# Fitting a minibinder to an eL8/eL30 family protein

The target was a Bacillota protein containing a ribosomal protein eL8/eL30/eS12/Gadd45 domain, and the sequence used may cover only part of the full protein. The binding site took in one helix, the loop following it, and a neighbouring patch formed by a strand and the C-terminal helix.

Target sequence: MKKAIGTLGLAMRAHKIATGETIFKKLRSNQVSLLIMADDMGENGKKKLTDKCAYYHVPYVFMNGEELNMAIGDKNRKSVAILDEGFAQKLHACLKG

The starting minibinder, 87 residues long: MSLAEVFDRFIRELDRVPAYRRVRRRLGPRASLAAVIAAARAEEARSGRSVVERLLRRFLRIVRRRGPGRLPFRYRVIYEELRAISQ

Backbone model:
């Protein structure tokens, strides 16, 4: 089992993630510590999120899309914002090397 | 002033520097802050200016003296990248 999948699942159960349109609200209010995107995310969505992350100075990482879906139990999500610094630090280390 | 506010001030000061603004537009929104600063510093050096370098060094000095662990996590990631281009 990959540590990133387990850690992301814990963050989800702790209510420390945001998905979908809520990501943009959380970015604007400086609540996002790390953004995770699926590696198979469409290029338009990827550009939109990376532009926003650069604007708000939020680090972002990519992970395998199937593993992302597995971790959060939702096949329709291509991105997840981590709202907790502790989880963000662990996930950043796992996904950036 | 918190280290988060020190970072925000640093960004505001950079946004006023013509070389930084030109390079930011040229490199686009996907370029890291470190990449933009490095290129802007190089552009200024060719015209005998060092505003970007001075702002960068001041920011790094303040964070180093007060402890980078006091930065929010997202800014600590950026701080480490900025340290790398200053060495």
């Amino acid at each position: 089992m990959k540590k990133a999948i387990g850690t992301l699942g814990l963050a989800m159960r702790a209510h420390k993630i945001a998905t979908g349109e809520t990501i943009f609200k959380k970015l604007r209010s400086n609540q996002v510590s790390l953004l995770i995107m699926a590696d198979d995310m469409g290029e338009n969505g990827k550009k939109k999120l990376t532009d926003k992350c650069a604007y708000y100075h939020v680090p972002y990482v990519f992970m395998n899309g199937e593993e992302l879906n597995m971790a959060i139990g939702d096949k329709n999500r291509k991105s997840v914002a981590i709202l907790d610094e502790g989880f963000a630090q662990k996930l950043h280390a796992c996904l950036k090397g | 002033m918190s280290l988060a506010e020190v970072f925000d001030r640093f960004i505001r000061e950079l946004d006023r520097v013509p070389a930084y603004r030109r390079v930011r537009r040229r490199l686009g929104p996907r370029a890291s802050l470190a990449a933009v600063i490095a290129a802007a510093r190089a552009e200024e050096a060719r015209s005998g200016r060092s505003v970007v370098e001075r702002l960068l060094r001041r920011f790094l000095r303040i964070v180093r003296r007060r402890g980078p662990g006091r930065l929010p996590f997202r800014y600590r990631v950026i701080y480490e990248e900025l340290r790398a281009i200053s060495q």

At the outset, a binder loop carrying P29 and R30 met the target helix around T50 and D51. Binder helices 1 and 5 gathered around the target's loop residue H57, and helix 5 also reached target S33, P59 and the stretch from E85 to H92.

All structures and outcomes here came from computation, not from experiment. Each trial applied one or more mutations to the best design so far, called the working design, and was judged against it.

## The binder loop at target T50 and D51

Trial 1 made R30S in the binder loop. The arginine had formed a salt bridge with target E43, rested against K47 and hydrogen-bonded to T50. With this mutation, predicted binding rose sharply.

The serine gave up target E43 and K47 but kept a hydrogen bond to T50 and added others to D51, involving the backbones of both partners. A short polar side chain probably let the loop settle closely against the helix, which may have been worth more than a salt bridge on a long, flexible arm. R30S was carried forward.

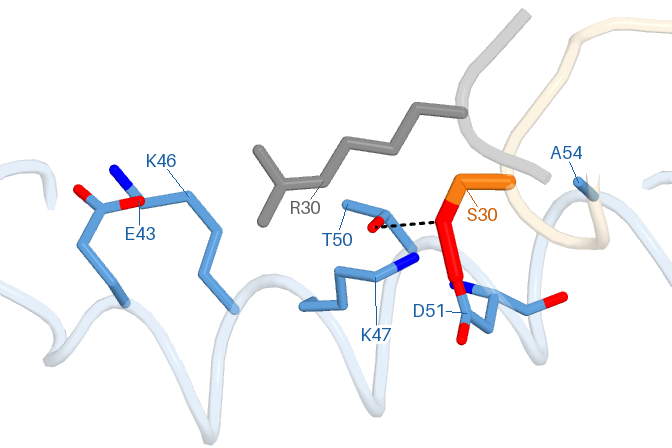
R30S beside target E43, K47, T50 and D51, with the old side chain in gray, the new one in orange and target residues in blue. Dashes in these pictures mark polar contacts in a single prediction; the text counts only contacts that most of the models share.

## Helices 1 and 5 at target H57 and H92

Trial 2 paired R24K in helix 2 with F73Y in helix 5. R24 had no stable target contact, while F73 lay against target S33, E85, A88, Q89 and H92, with a backbone hydrogen bond to E85. The prediction was that this pair, if tested, should come out ahead of the working design.

K24 also made no stable contact. Y73 occupied the same patch as before, now hydrogen-bonding to target H92, and binder R74 traded target P59 for N30. The new hydrogen bond was a tempting explanation, but this trial could not separate the two mutations. Both were kept.

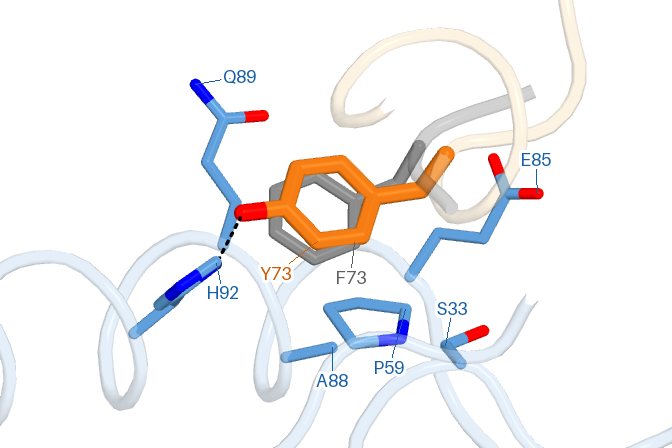
F73Y among target S33, E85, A88, Q89 and H92.

Trial 3 combined D8W and I11A in helix 1 with V23A in helix 2. Of the original residues, only I11 had consistently touched the target, at H57. For this variant, binding was expected to be far weaker than the working design's.

No reliable bound arrangement emerged, so there were no new contacts to inspect. Alanine might have removed support from target H57, though either other mutation could have been responsible. The set was discarded.

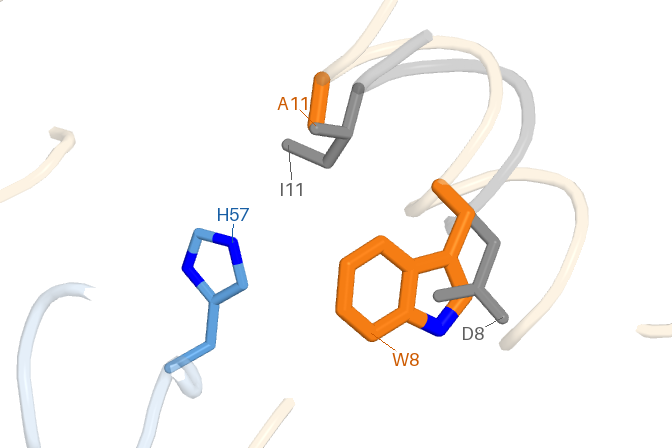
D8W and I11A near target H57.

Trial 4 introduced I11R and P72Y. I11 had leaned on target H57, and P72, in the loop before helix 5, had only grazed target E85. The short version of the prediction: likely much worse binding.

The binder could not be placed with confidence, and neither mutation was kept. Arginine may have put a charge into a largely nonpolar cluster, or losing proline may have loosened the entry into helix 5.

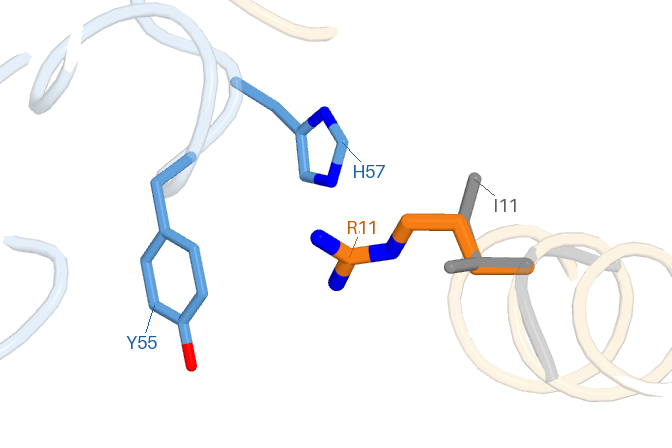
I11R near target Y55 and H57, with the variant overlaid on the earlier design's pose.

Trial 5 tested D8W alone, replacing a helix 1 aspartate that had no lasting contact with the target. With this mutation applied, binding was predicted to go down steeply.

The model gave no dependable complex, and the variant was dropped. Exchanging a small charged residue for a bulky aromatic one was thus enough to upset this particular sequence, although the contacts did not reveal why.

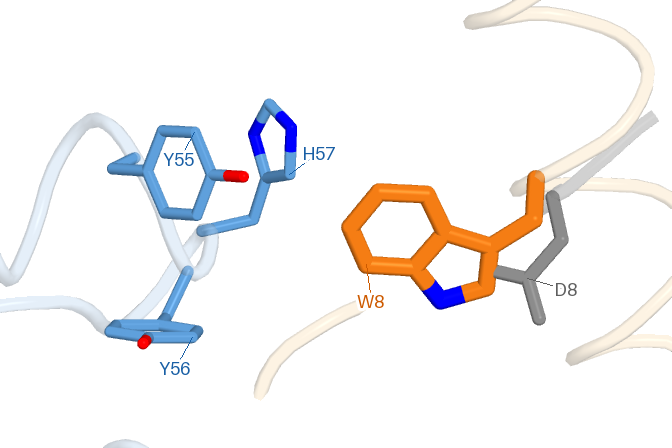
D8W beside target Y55, Y56 and H57.

## The contact face of helix 5

Trial 6 joined the loop mutation S30L to V77A and I78M in helix 5. S30 had hydrogen-bonded to target T50 and D51, V77 had touched target P59 and H92, and I78 had met target H57. Given these three mutations, predicted binding dropped a long way.

No trustworthy pose was found, and none of them was retained. Leucine cannot make serine's side-chain hydrogen bonds, alanine fills less space than valine, and methionine is more flexible than isoleucine. Any of these could have contributed.

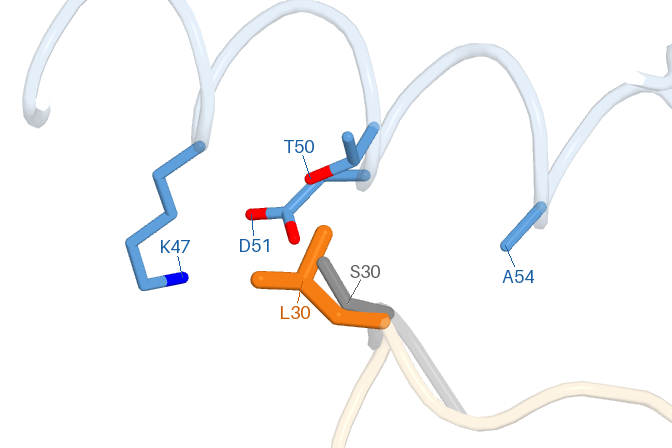
S30L beside target K47, T50, D51 and A54, overlaid on the earlier design's pose.

Trial 7 changed three consecutive helix 5 residues through Y73L, R74E and Y75V. Y73 had occupied the patch between target S33 and H92, R74 had touched target N30, H57 and V58, and Y75 had also rested on H57. If tested, this variant was expected to finish far behind the working design.

Its position on the target was uncertain, and it was set aside. Removing two aromatic rings while reversing a charge plausibly changed too much of the contact face at once.

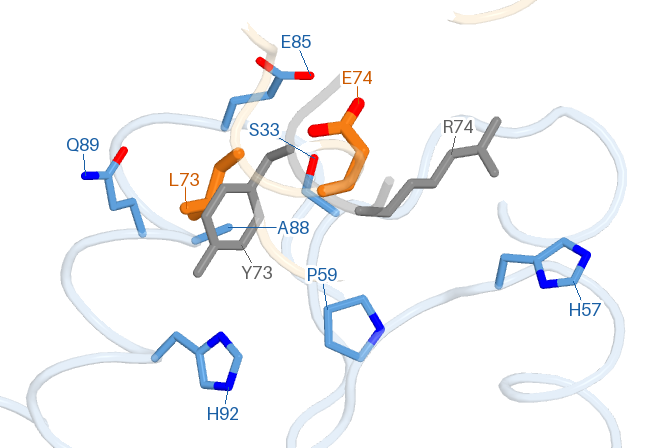
R74E and Y73L with target S33, H57, P59, E85 and H92, overlaid on the earlier design's pose.

Trial 8 made only R74Q, at the helix 5 arginine lying against target N30, H57 and V58. For this variant, the expectation was weaker binding than the working design's.

Glutamine hydrogen-bonded to target N30 and to the backbone of Y56 and H57, and still touched V58. The contacts offered no clear reason for the decline, but a new hydrogen bond need not be a net gain, since it usually replaces one to water. The working design kept R74.

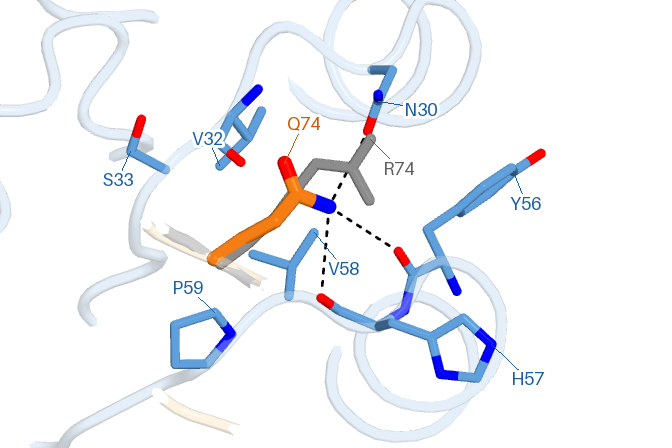
R74Q among target N30, Y56, H57 and V58.

Trial 9 restored phenylalanine through Y73F, removing the hydroxyl from the tyrosine that had hydrogen-bonded to target H92. In short, the prediction was likely no change in binding.

F73 covered the same patch, including target H92, and kept the backbone hydrogen bond to E85, while binder R74 regained target P59. This suggested that the ring mattered more than its hydroxyl. It also hinted that R24K had helped in trial 2, though no contact explained how. Y73 stayed.

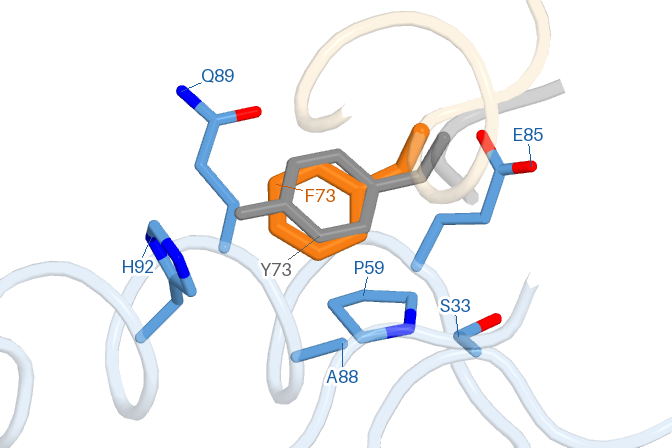
Y73F among target S33, P59, E85, A88, Q89 and H92.

## The target surface from T50 to H57

Trial 10 combined F7S in helix 1 with A31L in the loop. F7 had sat against target H57, whereas A31 had only brushed target A54. With both applied, modelled binding went down heavily.

No convincing complex formed in the model, and the pair was rejected. Serine may have left target H57 without an aromatic neighbour, or leucine may have crowded the loop against the target helix.

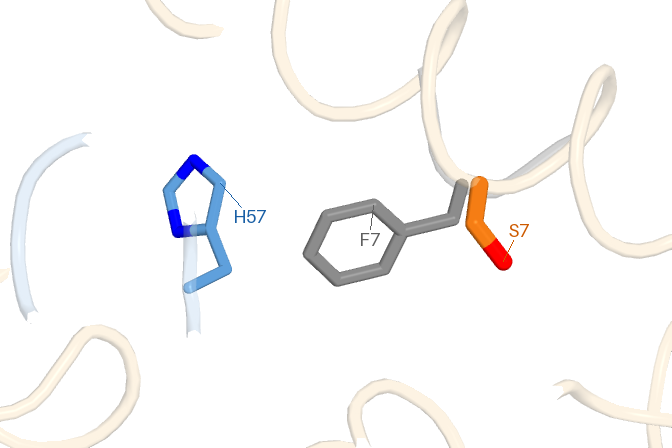
F7S next to target H57.

Trial 11 made S30N, replacing the loop serine that hydrogen-bonded to target T50 and D51. Given asparagine here, predicted binding dropped.

The new residue kept a hydrogen bond to target T50 but lost those to D51. Polarity alone was apparently insufficient, and the larger amide probably fitted this close approach less well than a hydroxyl. S30 was retained.

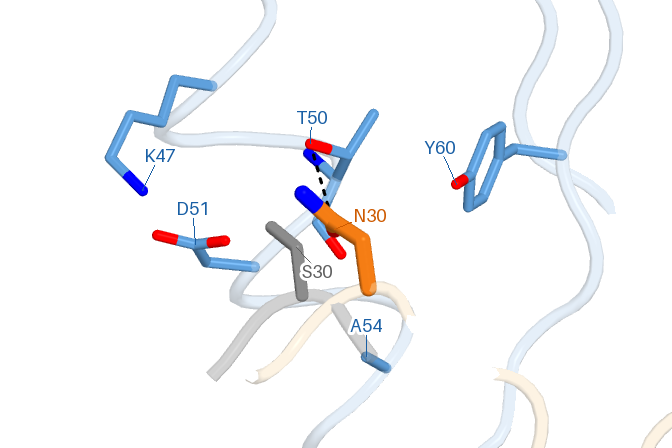
S30N beside target K47, T50, D51 and A54.

## The patch around target S33 and P59

Trial 12 introduced P72A and Y73G where the loop enters helix 5. P72 had made glancing contact with target E85, and Y73 had engaged target S33, E85, A88, Q89 and H92. Put to a test, this variant was predicted to trail the working design by a wide margin.

It had no reliable pose and was not kept. Glycine removed the ring entirely and tends to destabilize helices, so both packing and local shape may have suffered, perhaps compounded by the loss of proline.

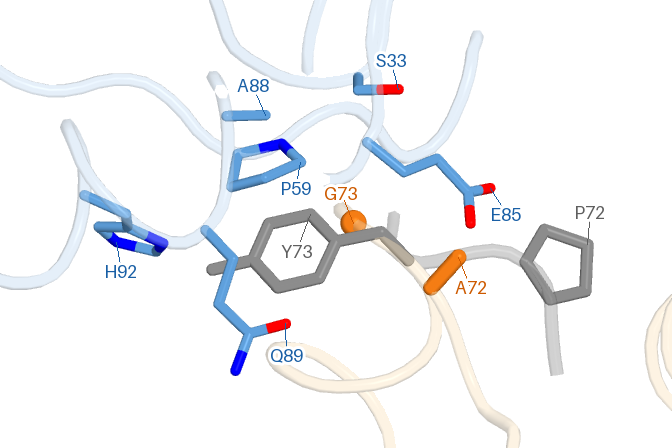
Y73G and P72A with target S33, E85, A88, Q89 and H92, overlaid on the earlier design's pose.

Trial 13 paired Y73H with R74T, altering the tyrosine on that same patch and the arginine beside target N30, H57 and V58. Expected binding for this variant was much weaker than the working design's.

The model could not seat the binder confidently, and the pair was dropped. Histidine's smaller, more polar ring may have filled the patch poorly, and threonine is short and less suited to a helix. Their separate effects remained unknown.

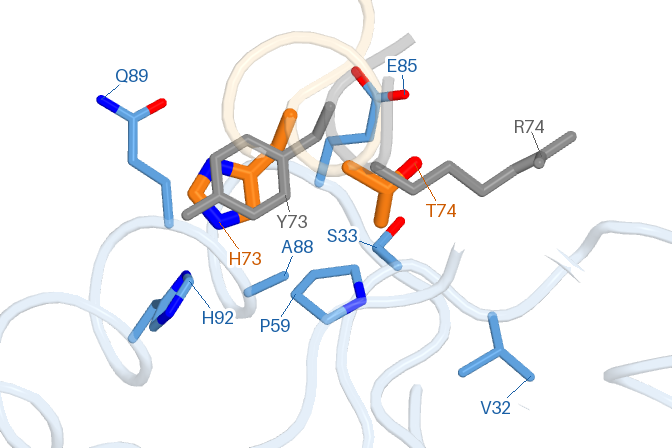
R74T and Y73H with target V32, S33, P59, E85 and H92, overlaid on the earlier design's pose.

Trial 14 combined D8W in helix 1 with R74Q and R83L in helix 5. Neither D8 nor R83 had a stable target contact, while R74 had touched target N30, H57 and V58. The prediction in brief: likely better binding.

W8 lay against target Y56 and H57, and Q74 against target S33 and P59. L83 made no lasting contact, but binder L33, in helix 3, now reached target H57. Fuller packing around that histidine may have contributed to the gain.

D8W and R74Q had each lowered predicted binding alone, so their effects apparently depended on the surrounding sequence. R83L was never tried separately, and no single mutation could take the credit. All three were carried forward.

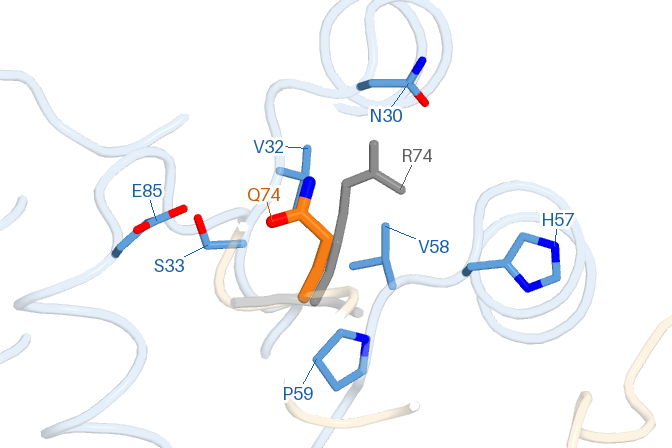
R74Q among target N30, S33, H57, V58 and P59.

## Helices 3 and 5 outside the contact face

Trial 15 made A84R, at a position late in helix 5 with no persistent target contact. With this mutation applied, binding was predicted to stay about flat.

The arginine found no partner on the target either, probably because it was too far away. The working design was unchanged.

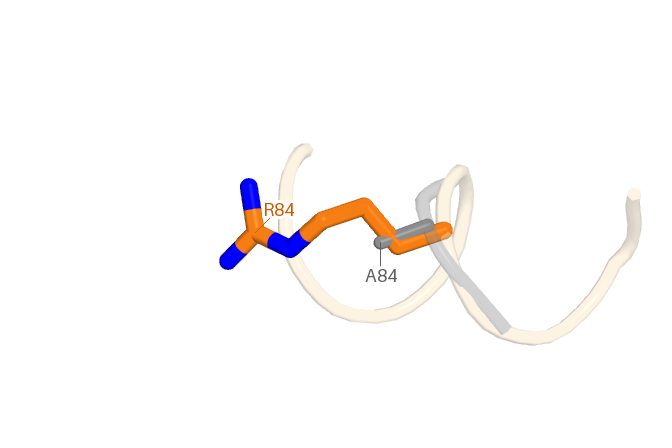
A84R, with no target residue close enough to be drawn.

Trial 16 grouped I37V in helix 3 with A84R and S86A in helix 5. None of the original residues had held a target contact. Given these mutations, predicted binding stayed roughly level.

The replacements were likewise out of contact, suggesting that these positions tolerated the changes without adding to the interface. They were not adopted.

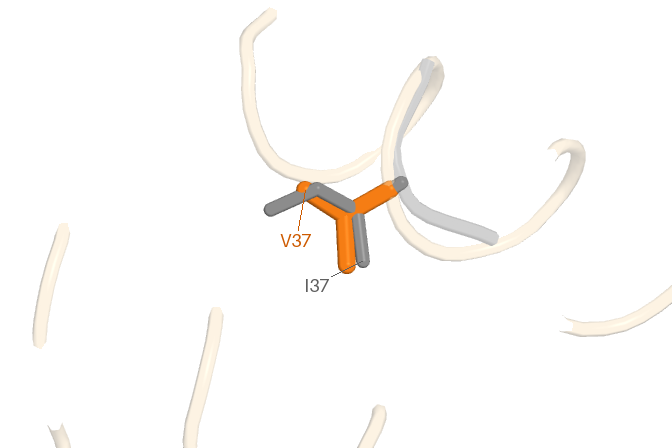
I37V, with no target residue near enough to show.

## Contacts at target H57, D51 and E85

Trial 17 made F7Y in helix 1, S30N in the loop and R76Q in helix 5. F7 had rested on target H57, S30 had hydrogen-bonded to target T50 and D51, and R76 had formed a salt bridge with target E85. If tested, the combination was expected to come out far behind the working design.

Y7 stayed against target H57 and added a hydrogen bond to it, but the asparagine bonded only to target D51, and Q76 lost the salt bridge. Binder P29 and L33 also lost their respective contacts with target D51 and H57. These scattered losses probably outweighed the new bond, though only S30N had been tried alone, in an earlier design. The variant was discarded.

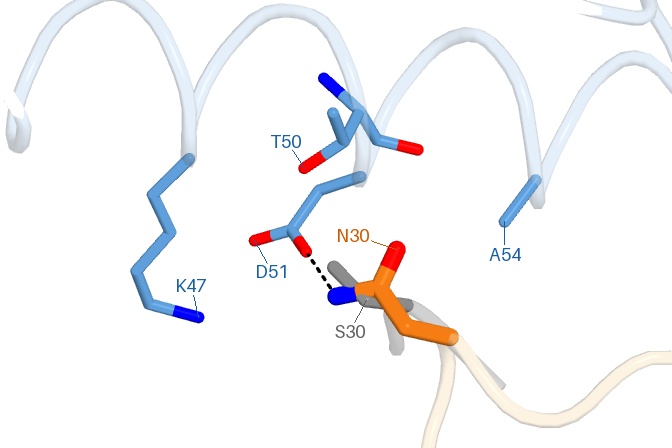
S30N with target K47, T50, D51 and A54.

## The whole interface

The best design overall came from trial 14. It carried D8W, R24K, R30S, F73Y, R74Q and R83L, had a confidently modelled interface, and was predicted to bind far better than the starting design.

Final sequence: MSLAEVFWRFIRELDRVPAYRRVKRRLGPSASLAAVIAAARAEEARSGRSVVERLLRRFLRIVRRRGPGRLPYQYRVIYEELLAISQ

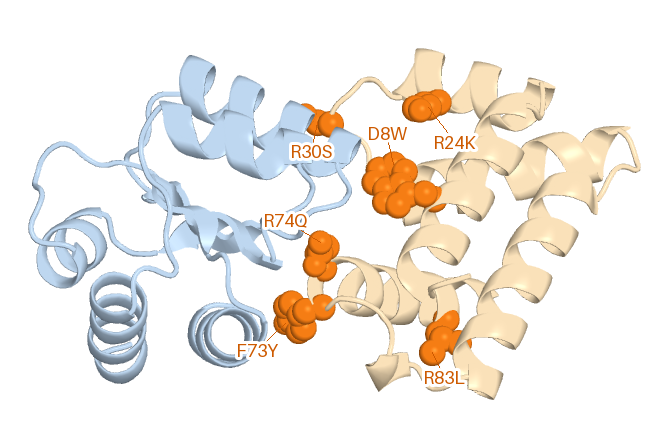
The final complex, with the target in pale blue, the binder in pale orange and side chains that differ from the start as orange spheres.

At target T50 and D51, the predictions favored a small hydrogen-bonding side chain in binder position 30. Serine did better than both arginine and asparagine in single-mutation comparisons, making this the clearest preference.

Around target H57, they favored a cluster of aromatic and aliphatic side chains, supplied by binder F7, W8, I11, L33, Y75 and I78. On the patch between target S33 and H92, either tyrosine or phenylalanine served at binder position 73. Nearby, binder V77 covered target P59 and H92, and the positive charge of binder R76 met target E85. W8 and Q74 were favored only as a set with L83.

The predictions argued against enlarging binder position 30, introducing D8W or R74Q alone, removing the ring at position 73, and shrinking or charging the cluster around target H57. The last two cautions rested on combined mutations and were less certain for any one residue. Overall, they favored a compact polar contact at the loop, with broad nonpolar packing from the helices beside it.